Designing a minibinder against a DUF2089 domain-containing protein

How does a small helical protein grip a surface that is part oily and part polar? This site, on a DUF2089 domain-containing protein from Armatimonadota, mixes hydrophobic and charged side chains on its helices with a short loop. A partner must cover the nonpolar patches while compensating any polar group it takes away from water. All structures and binding outcomes here come from computation, and none has been measured.

Target sequence: MNRSPQQCPVCDEALRVSELSCPACRTRLCGEFPPPPLARLSPEHQSFIETFVRCRGVIRDVERMLGISYPTVRARLDATVSALEATLTTPPTPESPRRRAILRQVEEGTLTASDAAQLLAEL

Starting binder, 64 residues: SMRDLIRNIRQFIKKDDKHWNIKERARNDGSKSKGRQMEIIREAERRTRKVDAKFRRWLKAFLQ

Backbone model:
């Protein structure tokens, strides 16, 4: 499965998502679509949190799976959680609460994609 | 919410680390008998199992 690249393959700058498309109705939502907090973590932090969840939070199992000590597991978990918190302290587009509300209503199913596209275009 | 996840993981780490440190200090405390050392370690292990079980139940519910 191919994941969206995070960095431009030409100049190494961070990529932004500017369009979403629906394969069923072919609606296109143009604008700014910041990634969710977990996707903003480095691949190393994402891999570690995935391991932690796969082990159901059992630190001894993480030690065994990764071949590292308890203090090292703790240090990496602290670092991953701190990185995640940093992504949350800089919310994507805090100046666009109406945009977030529109997208949230589509996600909840209280607004159709067609209506959302029209409302987003009026922003 | 991701803020709830961060808070619960941090609380879990803090409590789990506290009990791990208690066990390490007890193993290295030459001023206490070996029987007393093992009593402290067993109590810390019991508390660790409670902390781990509570966190695992929370995590299971969070992931649903």
């Amino acid at each position: 499965m191919n994941r969206s690249p995070q960095q431009c393959p030409v100049c190494d700058e961070a990529l932004r998502v500017s369009e979403l498309s629906c394969p069923a109705c072919r609606t296109r939502l143009c604008g700014e679509f910041p990634p969710p907090p977990l996707a903003r973590l480095s691949p190393e932090h994402q891999s570690f949190i995935e391991t932690f969840v796969r082990c159901r939070g059992v630190i001894r199992d993480v030690e065994r799976m990764l071949g590292i000590s308890y203090p090292t597991v703790r240090a990496r978990l602290d670092a991953t959680v701190s990185a995640l918190e940093a992504t949350l302290t800089t919310p994507p587009t805090p100046e666009s609460p109406r945009r977030r509300a529109i997208l949230r209503q589509v996600e909840e199913g209280t607004l159709t994609a067609s209506d959302a596209a029209q409302l987003l275009a009026e922003l | 919410s991701m803020r709830d996840l961060i808070r619960n993981i941090r609380q879990f780490i803090k409590k789990d680390d506290k009990h791990w440190n208690i066990k390490e200090r007890a193993r290295n405390d030459g001023s206490k008998s070996k029987g007393r050392q093992m009593e402290i370690i067993r109590e810390a292990e019991r508390r660790t199992r409670k902390v781990d079980a509570k966190f695992r139940r929370w995590l299971k519910a969070f992931l649903q």

Substitutions are always in the binder. Each variant is made from the incumbent, the best design so far, and compared with it.

1. What happens on changing Ile6 to Phe, in the first helix? Result: predicted binding is reduced. Ile6 lies against target Val81, Leu84 and Glu85, whereas the variant has no reliable bound position. A rigid ring may fit poorly where a smaller, branched side chain sits.

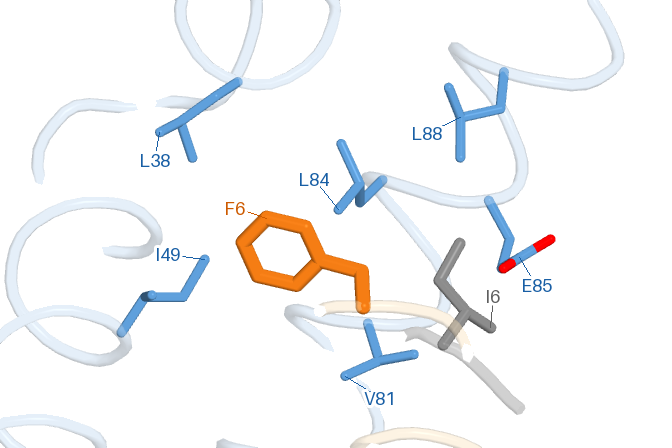
Ile6 to Phe near target Val81, Leu84 and Glu85, with the old side chain gray, the new one orange and target residues blue. Only one of the repeated predictions is pictured each time, with dashes for its possible hydrogen bonds; the text goes by what most predictions agree on, which may be fewer bonds.

2. What about Arg10 to Val with Trp20 to Phe, further along that helix? Result: the pair is expected to reduce affinity. Arg10 touches target Val81 and forms a salt bridge with Glu85, while Trp20 rests on target Tyr70 and Pro71. The new complex is uncertain, and either substitution could be responsible.

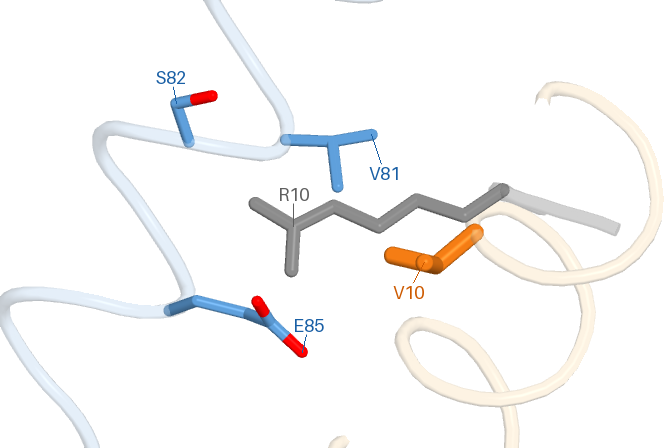
Arg10 to Val, with target Val81, Ser82 and Glu85.

3. How does Trp20 to Tyr fare alone? Result: predicted binding declines. The variant cannot be placed with confidence. Perhaps this incumbent depends on the broad indole ring to cover target Tyr70 and Pro71.

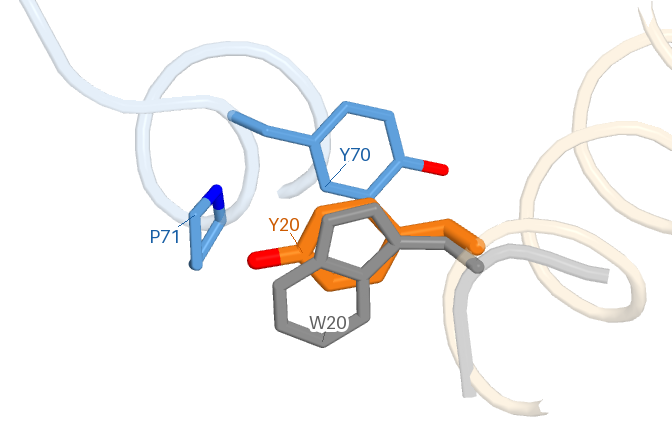
Trp20 to Tyr, beside target Tyr70 and Pro71.

4. And Trp20 to Lys? Result: lower affinity is expected. No dependable binding geometry emerges, plausibly because a flexible, charged chain offers no flat face to the rings of target Tyr70 and Pro71.

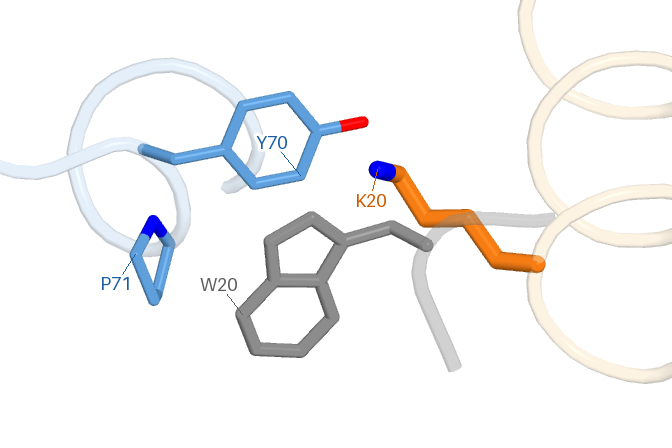
Trp20 to Lys, beside target Tyr70 and Pro71.

5. What does Leu59 to Gln do in the second helix? Result: it is expected to reduce affinity. Leu59 leans on target Arg56, and the placement with glutamine is unresolved. Arginine has a hydrocarbon stem, which may prefer a nonpolar neighbor.

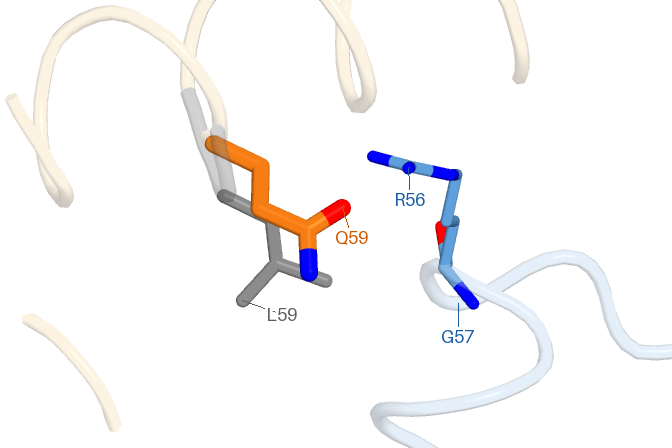
Leu59 to Gln, with target Arg56 and Gly57.

6. What if both helices change, with Arg10 to Asn and Leu63 to Tyr? Result: predicted binding is reduced, so the starting design remains the incumbent. Neutral asparagine cannot reproduce the salt bridge to target Glu85, while Leu63 only grazes target Val53. The lost charge is a reasonable suspect, but there is no trustworthy complex, and the tyrosine may also matter.

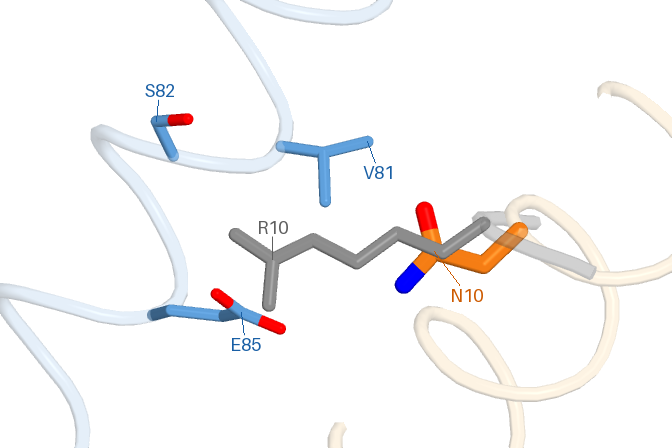
Arg10 to Asn, with target Val81, Ser82 and Glu85.

7. What follows from Phe12 to Tyr with Ile13 to Ala, midway along the first helix? Result: predicted binding is greatly improved, and this variant becomes the incumbent. Phe12 touches target Phe52 and Ile59, whereas Tyr12 lies against target Gly57 and Ile59 and hydrogen bonds to their backbone. Ala13 keeps isoleucine's contact with target Arg74 but gives up Leu77. Nearby, binder Asp16 settles against target Ile59 and Tyr70, and binder Asp17 loses its salt bridge to target Arg74. The new backbone bonds may anchor the helix, although the smaller residue at 13 could contribute too.

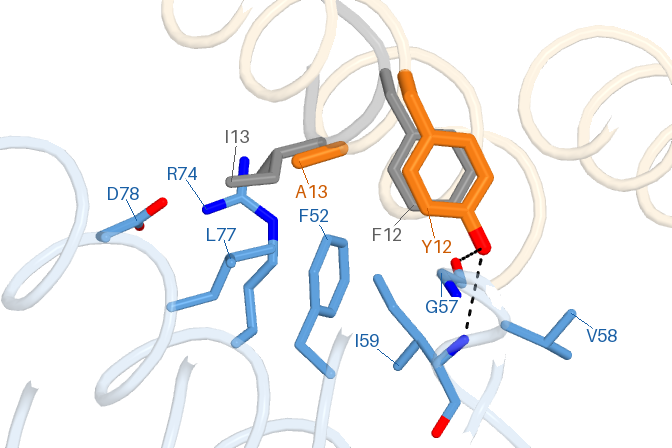
Phe12 to Tyr and Ile13 to Ala, among target Phe52, Gly57, Ile59, Arg74 and Leu77.

8. What is the effect of Arg56 to Gly, in the binder's second helix? Result: it is expected to enhance affinity and is carried forward. The binder's arginine presses against the target's own Arg56, which glycine scarcely reaches. Relief of repulsion between positive charges is a likely explanation.

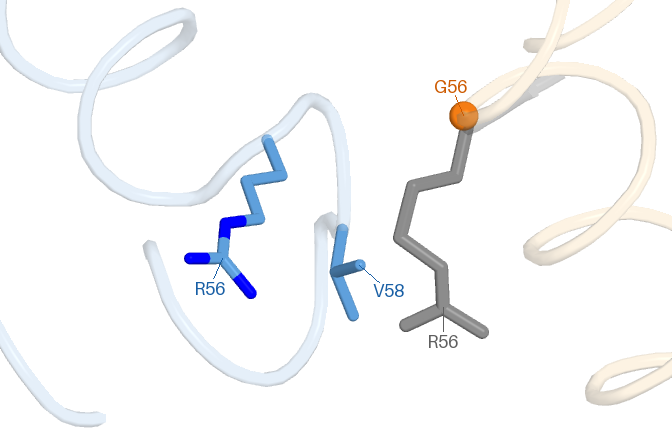
Binder Arg56 to Gly, facing target Arg56 and Val58.

9. How do the adjacent substitutions His19 to Leu and Trp20 to Phe compare? Result: predicted binding is essentially unchanged, and the incumbent stays. Neither residue at 19 makes lasting contact with the target. Phe20 retains target Tyr70 but loses Pro71, suggesting that a smaller ring suffices in this background.

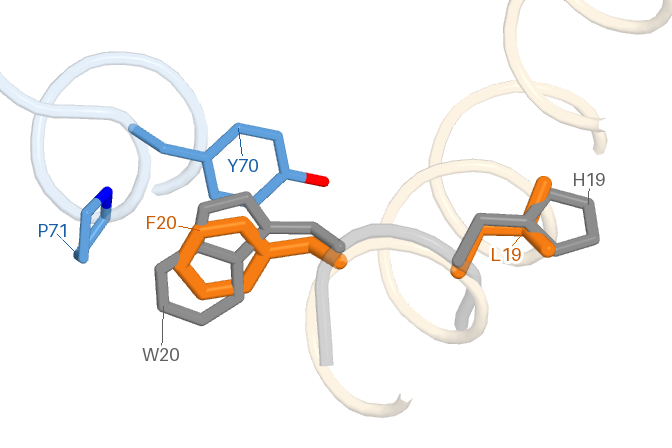
His19 to Leu and Trp20 to Phe, with target Tyr70 and Pro71.

10. What comes of Arg10 to Glu with Ala13 to Gly? Result: predicted binding is sharply reduced. Glu10 puts a negative charge beside target Glu85 in place of a salt bridge, and Gly13 only brushes target Arg74 and Tyr70. Binder Tyr12 loses its hydrogen bonds to the target backbone, although binder Asp17 regains its pairing with target Arg74. Charge repulsion and glycine's tendency to loosen a helix may both contribute.

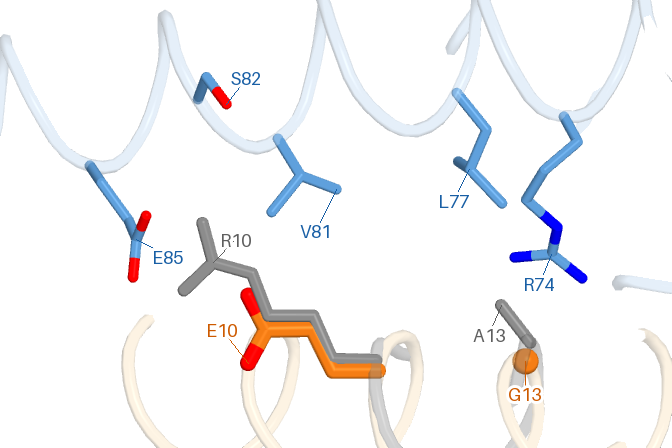
Arg10 to Glu and Ala13 to Gly, with target Arg74, Val81 and Glu85.

11. And Arg3 to Trp, near the amino terminus, with Arg10 to Ala? Result: a large drop in affinity is expected. In the incumbent, Arg3 rests on target Leu88 and Arg10 pairs with target Glu85; the variant finds no convincing pose. Every variant lacking Arg10 has done worse, which points to the salt bridge, though each carries another substitution.

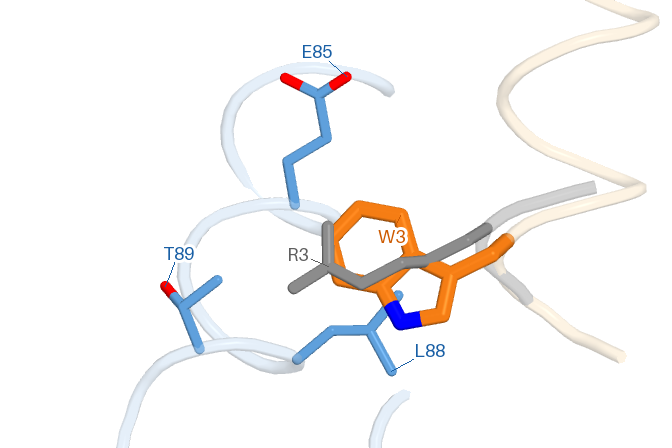
Arg3 to Trp, near target Glu85, Leu88 and Thr89.

12. What happens with Tyr12 to Lys and, in the second helix, Met38 to Gln? Result: predicted binding is improved, and both pass into the incumbent. Lys12 keeps a hydrogen bond to the backbone of target Gly57 but drops tyrosine's contacts with Ile59. Binder Asp17 gains a hydrogen bond to target Tyr70 and a salt bridge to Arg74, while binder Asp16 loses its contact with target Ile59 and a hydrogen bond to Tyr70. Position 38 has no consistent target contact before or after. Lysine may suit the loop's backbone oxygen, but its share of the gain cannot be separated out.

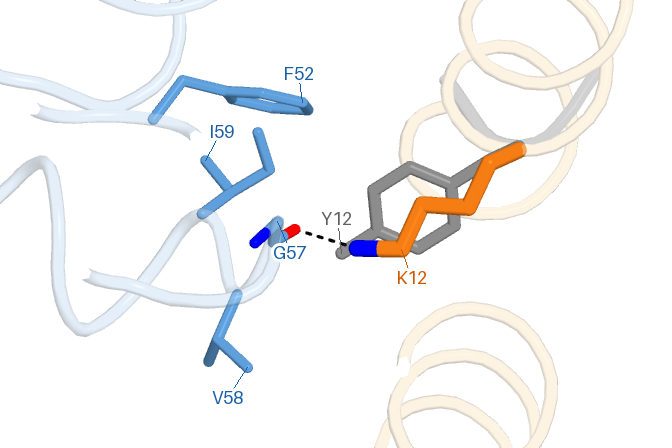
Tyr12 to Lys, with target Phe52, Gly57, Val58 and Ile59.

13. Where do Ile9 to Val and Asp17 to His, both in the first helix, lead? Result: expected affinity is about level, and neither is kept. Like isoleucine, Val9 reaches target Phe52, Leu77 and Val81. His17 lacks the salt bridge but still touches target Arg74 and hydrogen bonds to Tyr70. Binder Asp16 loses its hold on target Tyr70, while a new backbone hydrogen bond between binder Ala13 and target Arg74 may offset the losses.

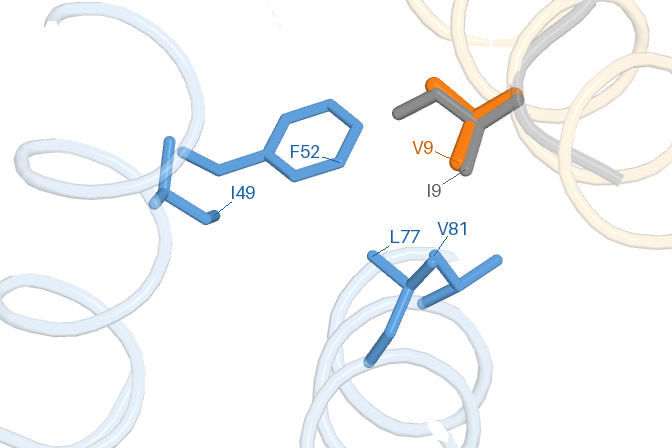
Ile9 to Val, among target Ile49, Phe52, Leu77 and Val81.

14. What about the ends of the chain, with Arg3 to Asn and Leu63 to Trp? Result: predicted binding hardly moves, so the incumbent stands. Asn3 nearly lets go of target Leu88. Trp63 lies against target Leu38 and Val53, where leucine only skims Val53, and binder Leu59 also gains contact with that valine. These changes may cancel, or neither end may matter much.

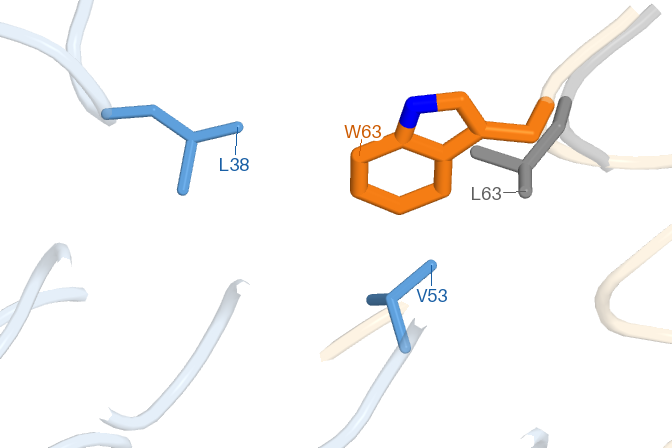
Leu63 to Trp, with target Leu38 and Val53.

15. How does Ala13 to Ser combine with Trp20 to Tyr? Result: no clear change in affinity is expected, and the pair is set aside. Ser13 makes only glancing contact with target Tyr70, Arg74 and Leu77, while Tyr20 preserves the packing against target Tyr70 and Pro71. The same tyrosine is costly in variant 3, so an interface better supported elsewhere may depend less on tryptophan.

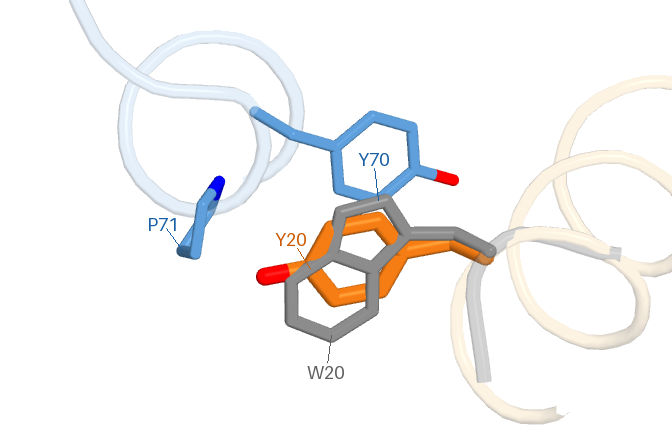
Trp20 to Tyr, with target Tyr70 and Pro71.

16. What does Asp17 to Gln do alone? Result: predicted binding is about the same, leaving the incumbent in place. Gln17 still hydrogen bonds to target Tyr70 and trades the salt bridge with target Arg74 for a hydrogen bond. Binder Ala13 and Asp16 change contacts as in variant 13. A negative charge therefore seems dispensable here.

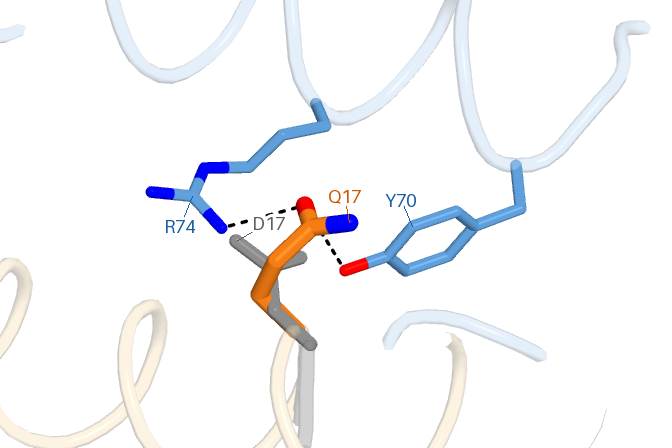
Asp17 to Gln, with target Tyr70 and Arg74.

17. What follows from Ile9 to Asp with Trp20 to Phe? Result: the pair is expected to reduce affinity greatly. Ile9 sits among target Phe52, Leu77 and Val81, and the variant has no credible bound arrangement. Since Phe20 is tolerated in variant 9, the likelier cause is the cost of burying a charge in that hydrophobic patch.

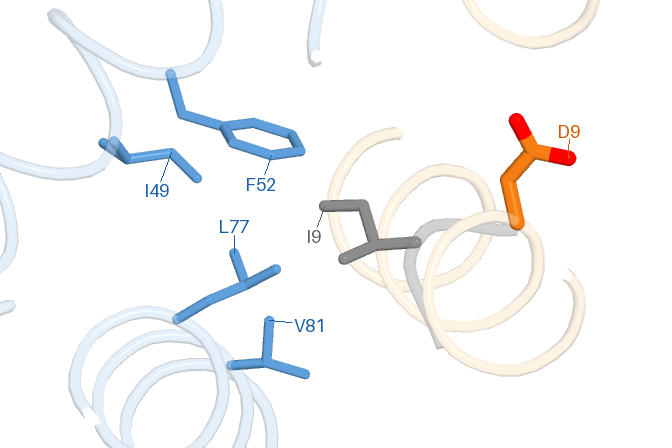
Ile9 to Asp, overlaid on the incumbent's pose, with target Ile49, Phe52, Leu77 and Val81.

The best design overall is variant 12, which differs from the start by Phe12 to Lys, Ile13 to Ala, Met38 to Gln and Arg56 to Gly. Its predicted binding is greatly improved over the start, and its interface is modelled with confidence.

Final sequence: SMRDLIRNIRQKAKKDDKHWNIKERARNDGSKSKGRQQEIIREAERRTRKVDAKFGRWLKAFLQ

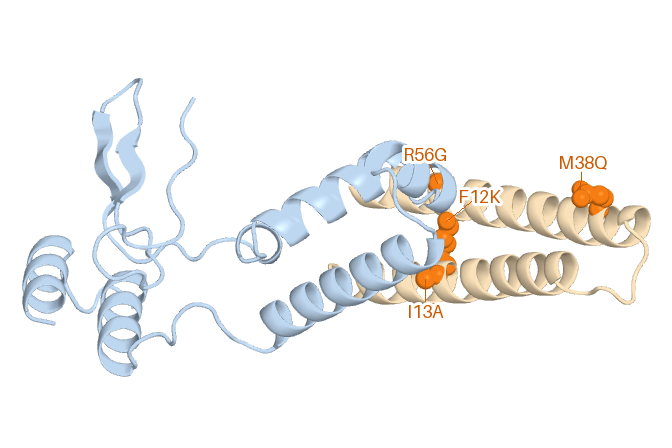
The final complex, with the target pale blue, the binder pale orange and side chains that differ from the start as orange spheres.

So what does this target want? The predictions favor a nonpolar face on the first helix, where binder Met2, Ile6 and Ile9 cover target Phe52, Leu77, Val81, Leu84 and Leu88. Branched aliphatic residues suit positions 6 and 9, with Arg10 alongside to pair with target Glu85. They also favor a hydrogen bond donor at 12 for the backbone of target Gly57, together with a small residue at 13. Around target Tyr70 and Arg74, position 17 accepts several polar side chains, and position 20 does best with an aromatic ring. On the second helix, binder Phe55 and Leu59 supply nonpolar contact around target Arg56.

The predictions disfavor phenylalanine at 6, lysine at 20, glutamine at 59 and an arginine at 56 facing the target's own. On the evidence of paired substitutions, they also argue against an acid at 9 and against giving up Arg10.